Designing a nanobody against a Sphingobacterium cyclophilin-like domain

Target sequence: MKLKITKGDKVITAILYENPTTRDFIAQLPLTVDMEDFAGKEKIFYPPKKLSTTERKAVSDPKIGDINVYAPWGNIAIFYGSYSGSRDLIRIGKITEGMDSFNVTGTVKNVYFELVEQ

Starting nanobody sequence: QVQLQESGGGLVQAGGSLRLSCAASGRTSSIKAMGWFRQAPGKEREFVAAIRWSSGITNYADSVKGRFTISRDNAKNTVYLQMNSLKPEDTAVYYCAAAVLDSSDSRGDYWGQGTQVTVSS

The predicted pose of the binder on its target:
């Protein structure tokens, strides 16, 4: 599954993994959201509908470009900085191109998320 | 800055009930979610329940589903955790947490001091 993220004139691409949390996210696409900066290392937003959070425990190999869900709050988190893994994070995908577009602090307005059918 | 104050902890027999409260004060307009975590002696802190502030979407740990109910009173900036059918393994310090986002301050989670819940067999 491929995700296209449009931020102004920048295009970011990602792959999405198969799991119940990812399916619930995909079911809400397309979305236009403002993304908030969290801790200077991730951009987050809160999807309008609930995501399943029952699948994952464990954490392991955190990498820049990871797309996770923080299970307690149910927010999407795209990591543009180094982070420590957590049992509360559920992996749903990773950025494959365009990661530099998120490597800024502060709010990013009008970010468009859509599934690329293949 | 946000301050969180828990109340309602105590000693209860197995099968009993308790209701925890957490009142938020300070710059509460930026609260996005509130919830409860717990830590038993010798164990890591674990998620219990959370509620999204504006939407009311709830989420629960599997170990408490069907027994615990989270609710909120937005006017009082307070969340509640109704804990029913308590078991000895629910014994822990329960911490209130709040997710706070402010565009001028990218700070994350705030935590209360904790309240002890002890479930006797």
């Amino acid at each position: 599954m491929k995700l296209k993220i449009t931020k102004g004139d920048k295009v970011i691409t990602a792959i999405l993994y198969e799991n119940p949390t990812t399916r619930d996210f995909i079911a809400q696409l397309p979305l236009t959201v403002d993304m908030e900066d969290f801790a200077g290392k991730e951009k987050i937003f809160y999807p309008p509908k609930k995501l399943s959070t029952t699948e994952r425990k464990a954490v392991s190999d955190p990498k820049i470009g990871d797309i996770n869900v923080y299970a307690p709050w149910g927010n999407i988190a795209i990591f543009y900085g180094s982070y420590s893994g957590s049992r509360d994070l559920i992996r749903i995908g990773k950025i494959t191109e365009g990661m530099d577009s998120f490597n800024v602090t502060g709010t990013v307005k009008n970010v468009y998320f859509e599934l690329v059918e293949q | 800055q946000v301050q969180l104050q828990e109340s309602g902890g105590g000693l209860v027999q197995a099968g009993g009930s308790l209701r925890l409260s957490c009142a938020a004060s300070g710059r509460t307009s930026s609260i996005k979610a509130m919830g409860w975590f717990r830590q038993a002696p010798g164990k890591e802190r674990e998620f219990v329940a959370a509620i999204r502030w504006s939407s009311g979407i709830t989420n629960y740990a599997d170990s408490v589903k069907g027994r615990f109910t989270i609710s909120r009173d937005n006017a009082k900036n307070t969340v509640y955790l109704q804990m029913n059918s308590l078991k000895p393994e629910d014994t822990a310090v329960y911490y209130c947490a709040a997710a706070v986002l402010d565009s001028s301050d990218s700070r994350g989670d705030y935590w209360g001091q904790g309240t002890q819940v002890t479930v006797s067999s």

The target was a cyclophilin-like domain-containing protein from Sphingobacterium. The site combined strand residues, including Glu36, Phe38, Glu42, Ile44 and Tyr70, with loops carrying Tyr46 to Thr54, Ala71 to Trp73, and Tyr83 to Asp88. Both chains are numbered sequentially, without an antibody numbering scheme. All structures and binding effects described here were computed, not measured.

In the starting model, the nanobody's Ala33, Phe37, Ala50, Ala97 and Ala99 surrounded target Trp73. Its CDR2 loop lay along target Tyr46 to Thr53, and its framework Glu44 formed a salt bridge with target Arg87.

The first step was R52I, and the predicted binding verdict was strongly unfavorable. In CDR2, Arg52 had rested against target Tyr46 and hydrogen-bonded to the backbone of Pro47. Isoleucine touched Tyr46 and Trp73 but could not make that bond, and binder Asn59 also lost its hydrogen bonds to target Thr53 and Ala71. The added nonpolar contact apparently did not compensate.

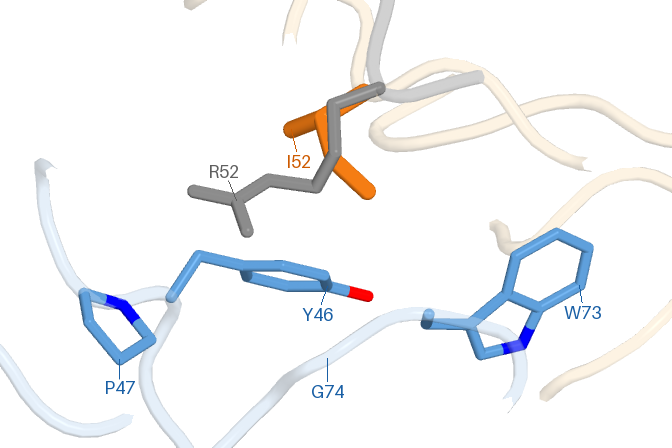
R52I near Tyr46, Pro47 and Trp73, with the old side chain gray, the new one orange and target residues blue. In every panel, a dashed line is a polar contact in that particular model; the discussion ignores those that don't recur across predictions.

With R52K included, the binder was predicted to fall far short of the best design so far, still the starting sequence. The nanobody adopted a different pose, with Lys52 bonding to the backbone of target Asp37. Keeping the positive charge was evidently not enough to keep the arrangement.

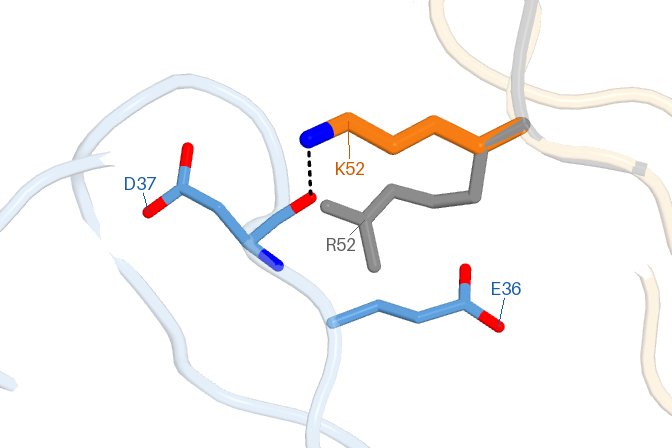
R52K near target Glu36 and Asp37, with the old binder laid onto the new pose.

Next came A99K in CDR3, which sharply lowered the predicted affinity. Lysine kept alanine's contact with target Trp73 and also reached Phe38. Placing a charged group among aromatic rings, away from water, may have cost more than the extra contact returned.

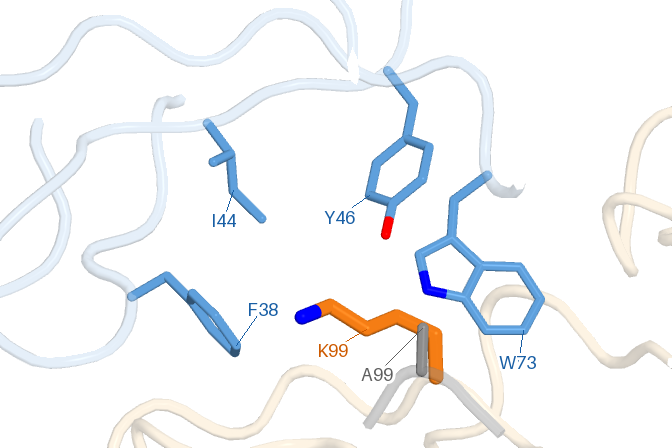
A99K beside target Phe38, Ile44, Tyr46 and Trp73.

For A33Y in CDR1, the computed verdict was also strongly unfavorable. Ala33 had sat against target Trp73, and with tyrosine there the nanobody could not be placed reliably. A large ring probably competed for the space the tryptophan occupied.

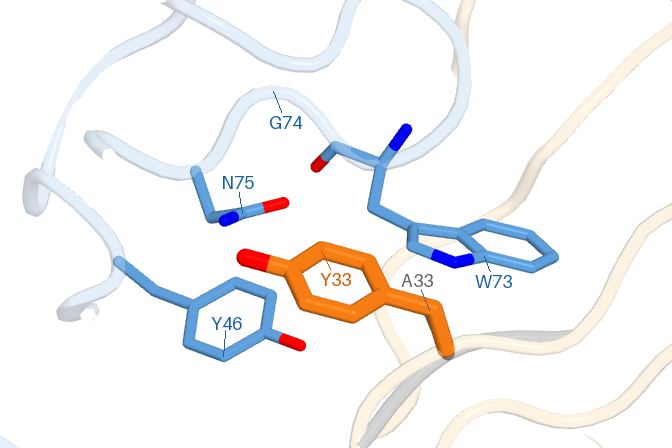
A33Y laid onto the earlier pose, near target Tyr46, Trp73 and Asn75.

Carrying L101K, the binder was expected to outbind the best design so far, and this mutation was kept. In CDR3, Leu101 had touched target Glu36 and Ile44, whereas lysine touched only Glu36. Binder Asp109 also lost its hydrogen bond to target Trp73. A positive side chain plausibly suited the acidic Glu36 and Asp37 better, although no salt bridge was seen.

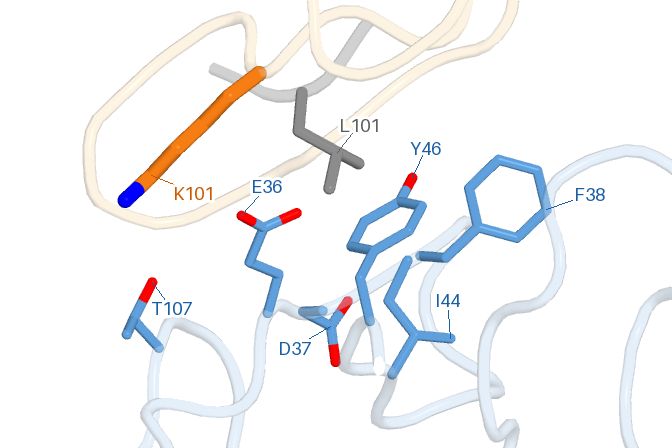
L101K near target Glu36, Asp37, Phe38 and Ile44.

The following step, D109G, neither clearly raised nor lowered the predicted affinity and was not adopted. Neither aspartate nor glycine at this CDR3 position now held a lasting contact with the target, so the side chain seemed dispensable.

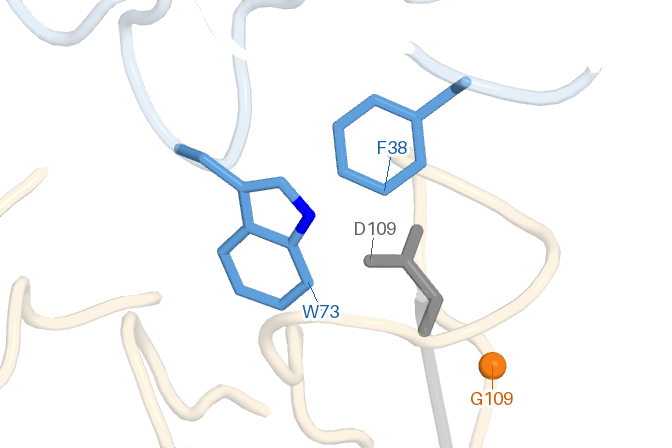
D109G with target Phe38 and Trp73.

Looking at D105G/G108F, the modelled verdict was strongly unfavorable. Neither original CDR3 residue had engaged the target consistently, yet the variant had no dependable binding position. Removing one glycine and adding another could have reshaped the loop, but the two effects could not be separated.

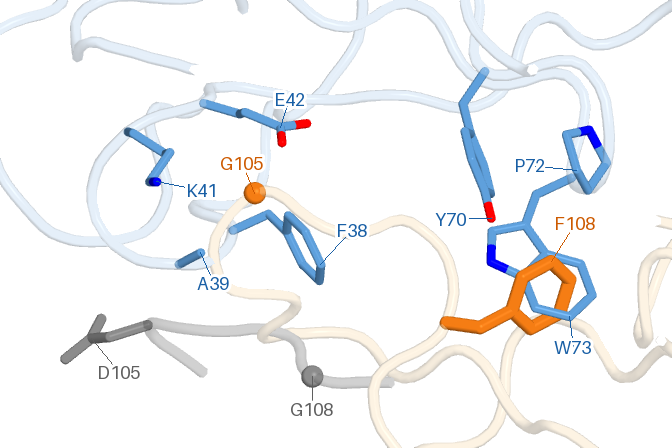
D105G/G108F laid onto the earlier pose, near target Phe38, Glu42, Tyr70 and Trp73.

R52K returned, now alongside Lys101, and this binder was predicted to trail the best design so far by a wide margin. Where arginine had met target Tyr46 and Pro47, lysine left the placement uncertain. It may have been unable to imitate the stacking and hydrogen bonding of arginine's flat guanidinium group.

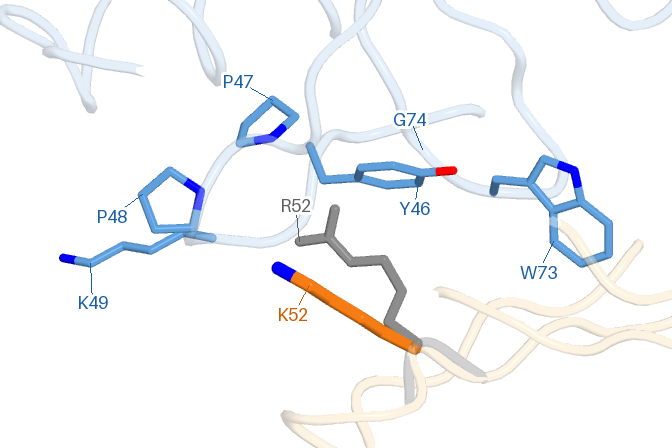
R52K laid onto the earlier pose, near target Tyr46, Pro47 and Trp73.

D109I lowered the computed affinity. Isoleucine reached target Phe38, whereas aspartate had held no lasting contact. The contacts did not explain the decline, but a new hydrophobic contact was clearly no guarantee of improvement.

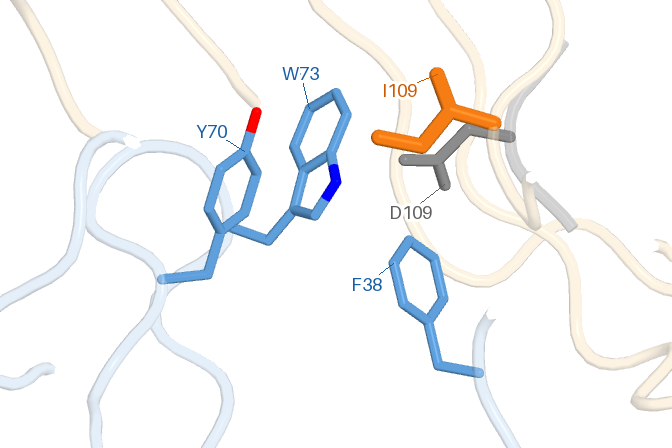
D109I near target Phe38, Tyr70 and Trp73.

The predicted verdict on A99G was unfavorable. Without alanine's methyl group, the residue only grazed target Trp73, although binder Ser103 gained a backbone hydrogen bond with target Ala39. Together with A99K, this suggested that position 99 needed a small nonpolar side chain.

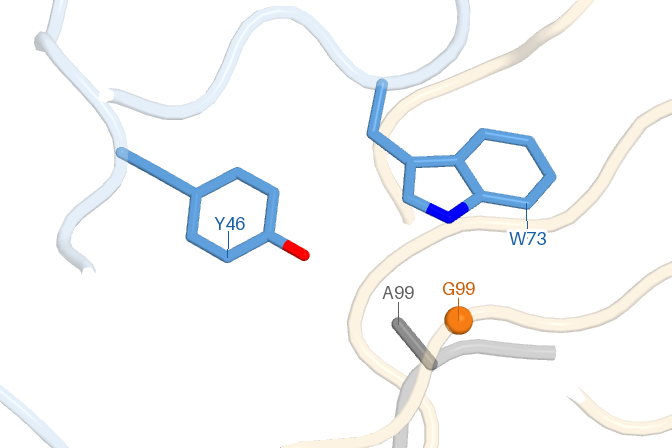
A99G beside target Tyr46 and Trp73.

With G108I, the binder was expected to perform far below the best design so far. Gly108 had no persistent target contact, yet isoleucine left the docking unresolved. The CDR3 loop, as it then lay, may not have accommodated this bulk.

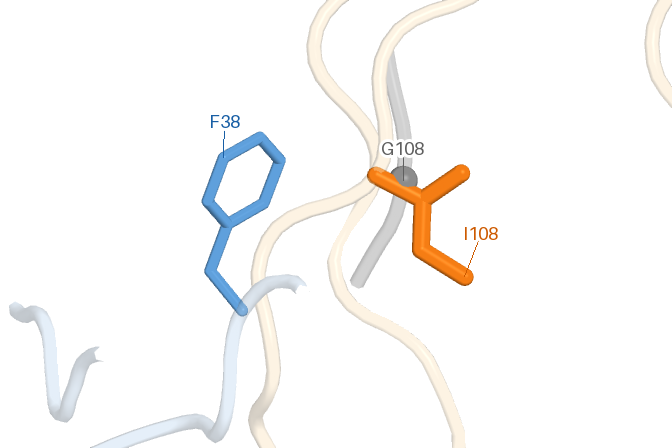
G108I laid onto the earlier pose, near target Phe38.

N59V in CDR2 greatly reduced the predicted affinity. Asn59 had hydrogen-bonded to target Thr53 and the backbone of Ala71, and the valine variant yielded no trustworthy complex. A branched, nonpolar side chain was probably a poor fit for this polar spot.

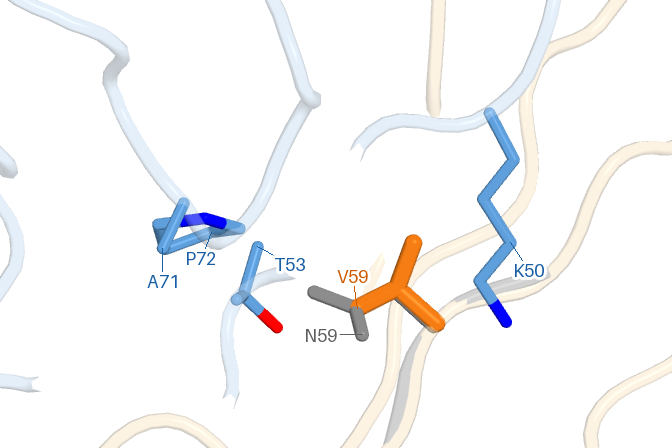
N59V laid onto the earlier pose, near target Lys50, Thr53, Ala71 and Pro72.

At the neighboring position, the computed verdict on T58E was neutral, and threonine stayed. Both residues hydrogen-bonded to target Lys50 through their own backbone, which likely explained why the side chain mattered little.

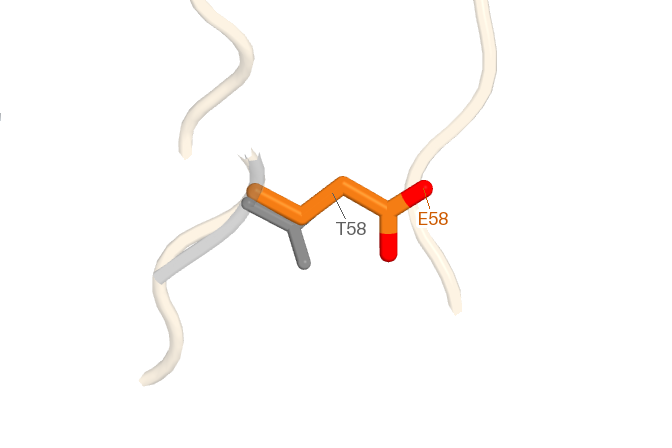
T58E, with no target residue close enough to be drawn.

With N59F in place, the binder was predicted to lag far behind the best design so far. Phenylalanine could not reproduce asparagine's bonds to target Thr53 and Ala71, and no convincing pose emerged. Like valine it lacked a polar group, and its size may have added crowding.

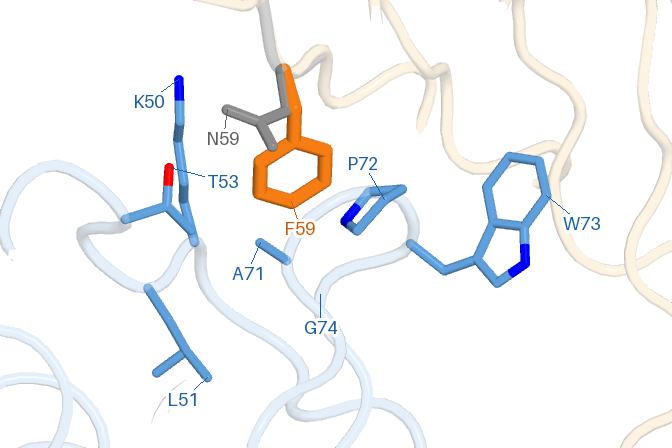
N59F laid onto the earlier pose, near target Lys50, Thr53, Ala71 and Trp73.

M34I/S104R left the predicted affinity about where it was, and neither mutation was carried forward. In CDR1, position 34 only brushed target Trp73 with either residue. In CDR3, Arg104 came lightly against target Phe38 and Ala39, where serine had made no regular contact. Both seemed peripheral.

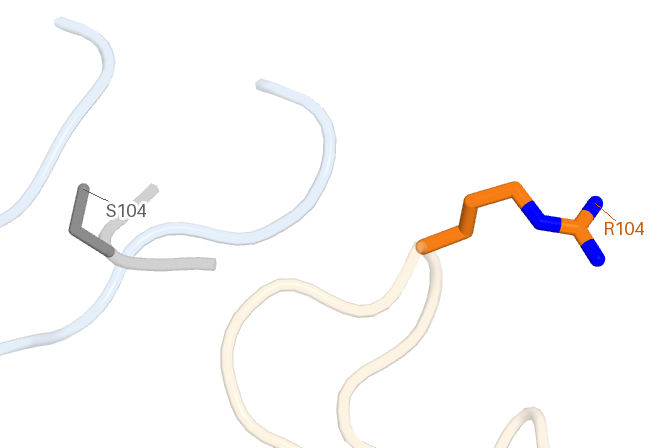
S104R, with the old binder laid onto the new pose and no target residue near enough to draw.

For A50G/R52P in CDR2, the predicted verdict was favorable, and the pair joined Lys101 in the best design so far. Gly50 only skimmed target Pro72 and Trp73, where alanine had pressed against Trp73. Pro52 kept the contact with target Tyr46 but gave up the bond to Pro47. Binder Lys32 lost its contact with Tyr46, and Asn59 lost its hydrogen bonds. In exchange, the backbone of binder Ser106 bonded to target Glu42, and binder Arg107 bonded to target Ser84. A more compact CDR2 may have let CDR3 engage, though neither mutation could be credited alone. Arginine at 52 was therefore replaceable, at least in this combination.

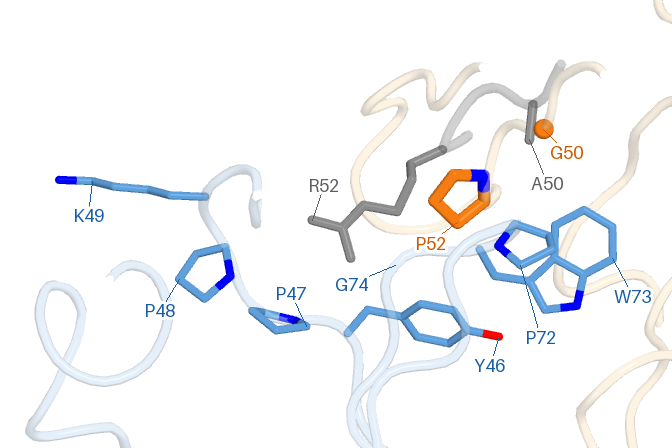
A50G/R52P near target Tyr46, Pro47, Pro72 and Trp73.

Once G108V was added, the binder was expected to outbind the best design so far, and valine was retained. Unlike glycine, it lightly touched target Tyr70 and Trp73. Binder Lys32 gained contact with target Phe38 and a hydrogen bond to Tyr46, while binder Arg107 lost contact with target Leu89. Valine may have steadied CDR3. The contrast with isoleucine and phenylalanine could reflect its smaller size, the altered CDR2, or both.

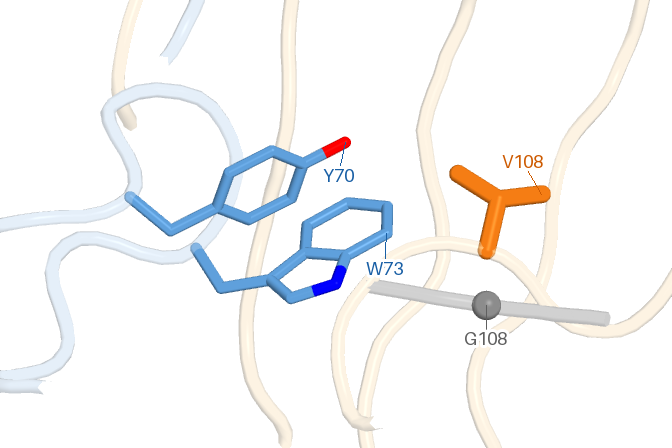
G108V near target Tyr70 and Trp73.

G35R/I57T sharply lowered the modelled affinity. Gly35 in CDR1 had lain at the edge of target Trp73, and Ile57 in CDR2 against target Lys49 and Lys50. The variant had no reliable placement. Arginine may have crowded the tryptophan, or threonine may have covered the lysines' hydrocarbon stems less well, but neither mutation was tested alone.

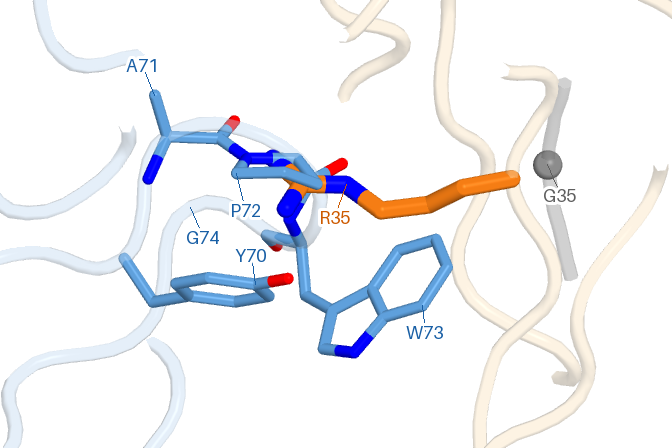
G35R laid onto the earlier pose, near target Tyr70, Pro72 and Trp73.

N59V was tried on this newer background, and the predicted verdict was again strongly unfavorable. Asn59 now made only light contacts around target Lys50, Thr53 and Ala71 to Gly74, yet valine still left the pose uncertain. Lost hydrogen bonds were thus unlikely to be the whole explanation, and asparagine's shape or polarity probably mattered too.

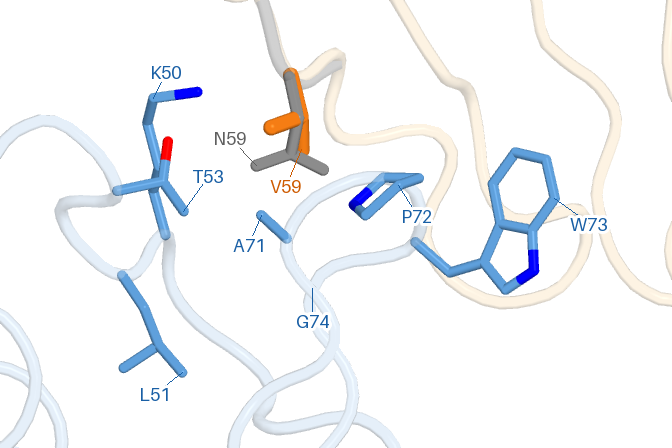
N59V laid onto the earlier pose, near target Lys50, Thr53, Ala71 and Trp73.

The best design overall carried A50G/R52P/L101K/G108V. It was predicted to bind far better than the start, with a confidently modelled interface.

Final sequence: QVQLQESGGGLVQAGGSLRLSCAASGRTSSIKAMGWFRQAPGKEREFVAGIPWSSGITNYADSVKGRFTISRDNAKNTVYLQMNSLKPEDTAVYYCAAAVKDSSDSRVDYWGQGTQVTVSS

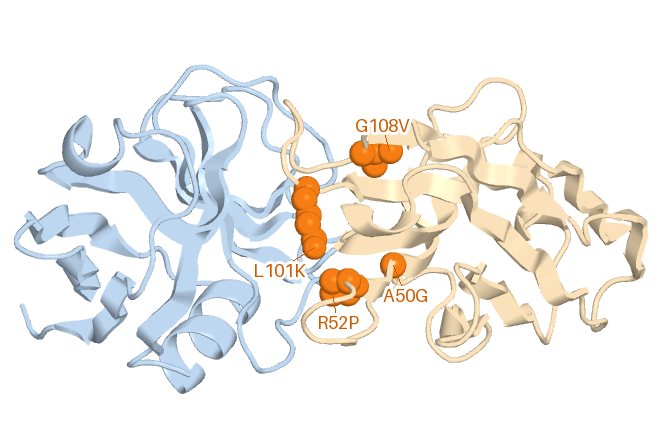
The final complex, with the target pale blue, the binder pale orange and side chains that differ from the start as orange spheres.

The predictions favored a binder that made room for target Trp73, with alanines at 33 and 99 against its ring and Phe37 and Phe47 against the adjacent target Pro72. Target Tyr46 was met by binder Lys32, Ser54 and Pro52, the proline being favored together with Gly50. Binder Ile57 and the backbone of residue 58 held the target's Lys49 and Lys50 stretch, and Glu44 paired with target Arg87. In CDR3, Ser106 and Arg107 supplied hydrogen bonds to target Glu42, Trp73 and Ser84. Lysine was preferred to leucine at 101, as was valine to glycine at 108 once CDR2 had changed. Binder Asp105 remained near the like-charged target Glu42, a possible weakness never tested alone.

The predictions argued against bulk at binder position 33, lysine or glycine at 99, isoleucine or lysine at 52, and nonpolar replacements for Asn59. They also disfavored isoleucine at 109 and, with the original CDR2, at 108. Overall, they favored small side chains around the target's tryptophan and well-placed polar groups around that core.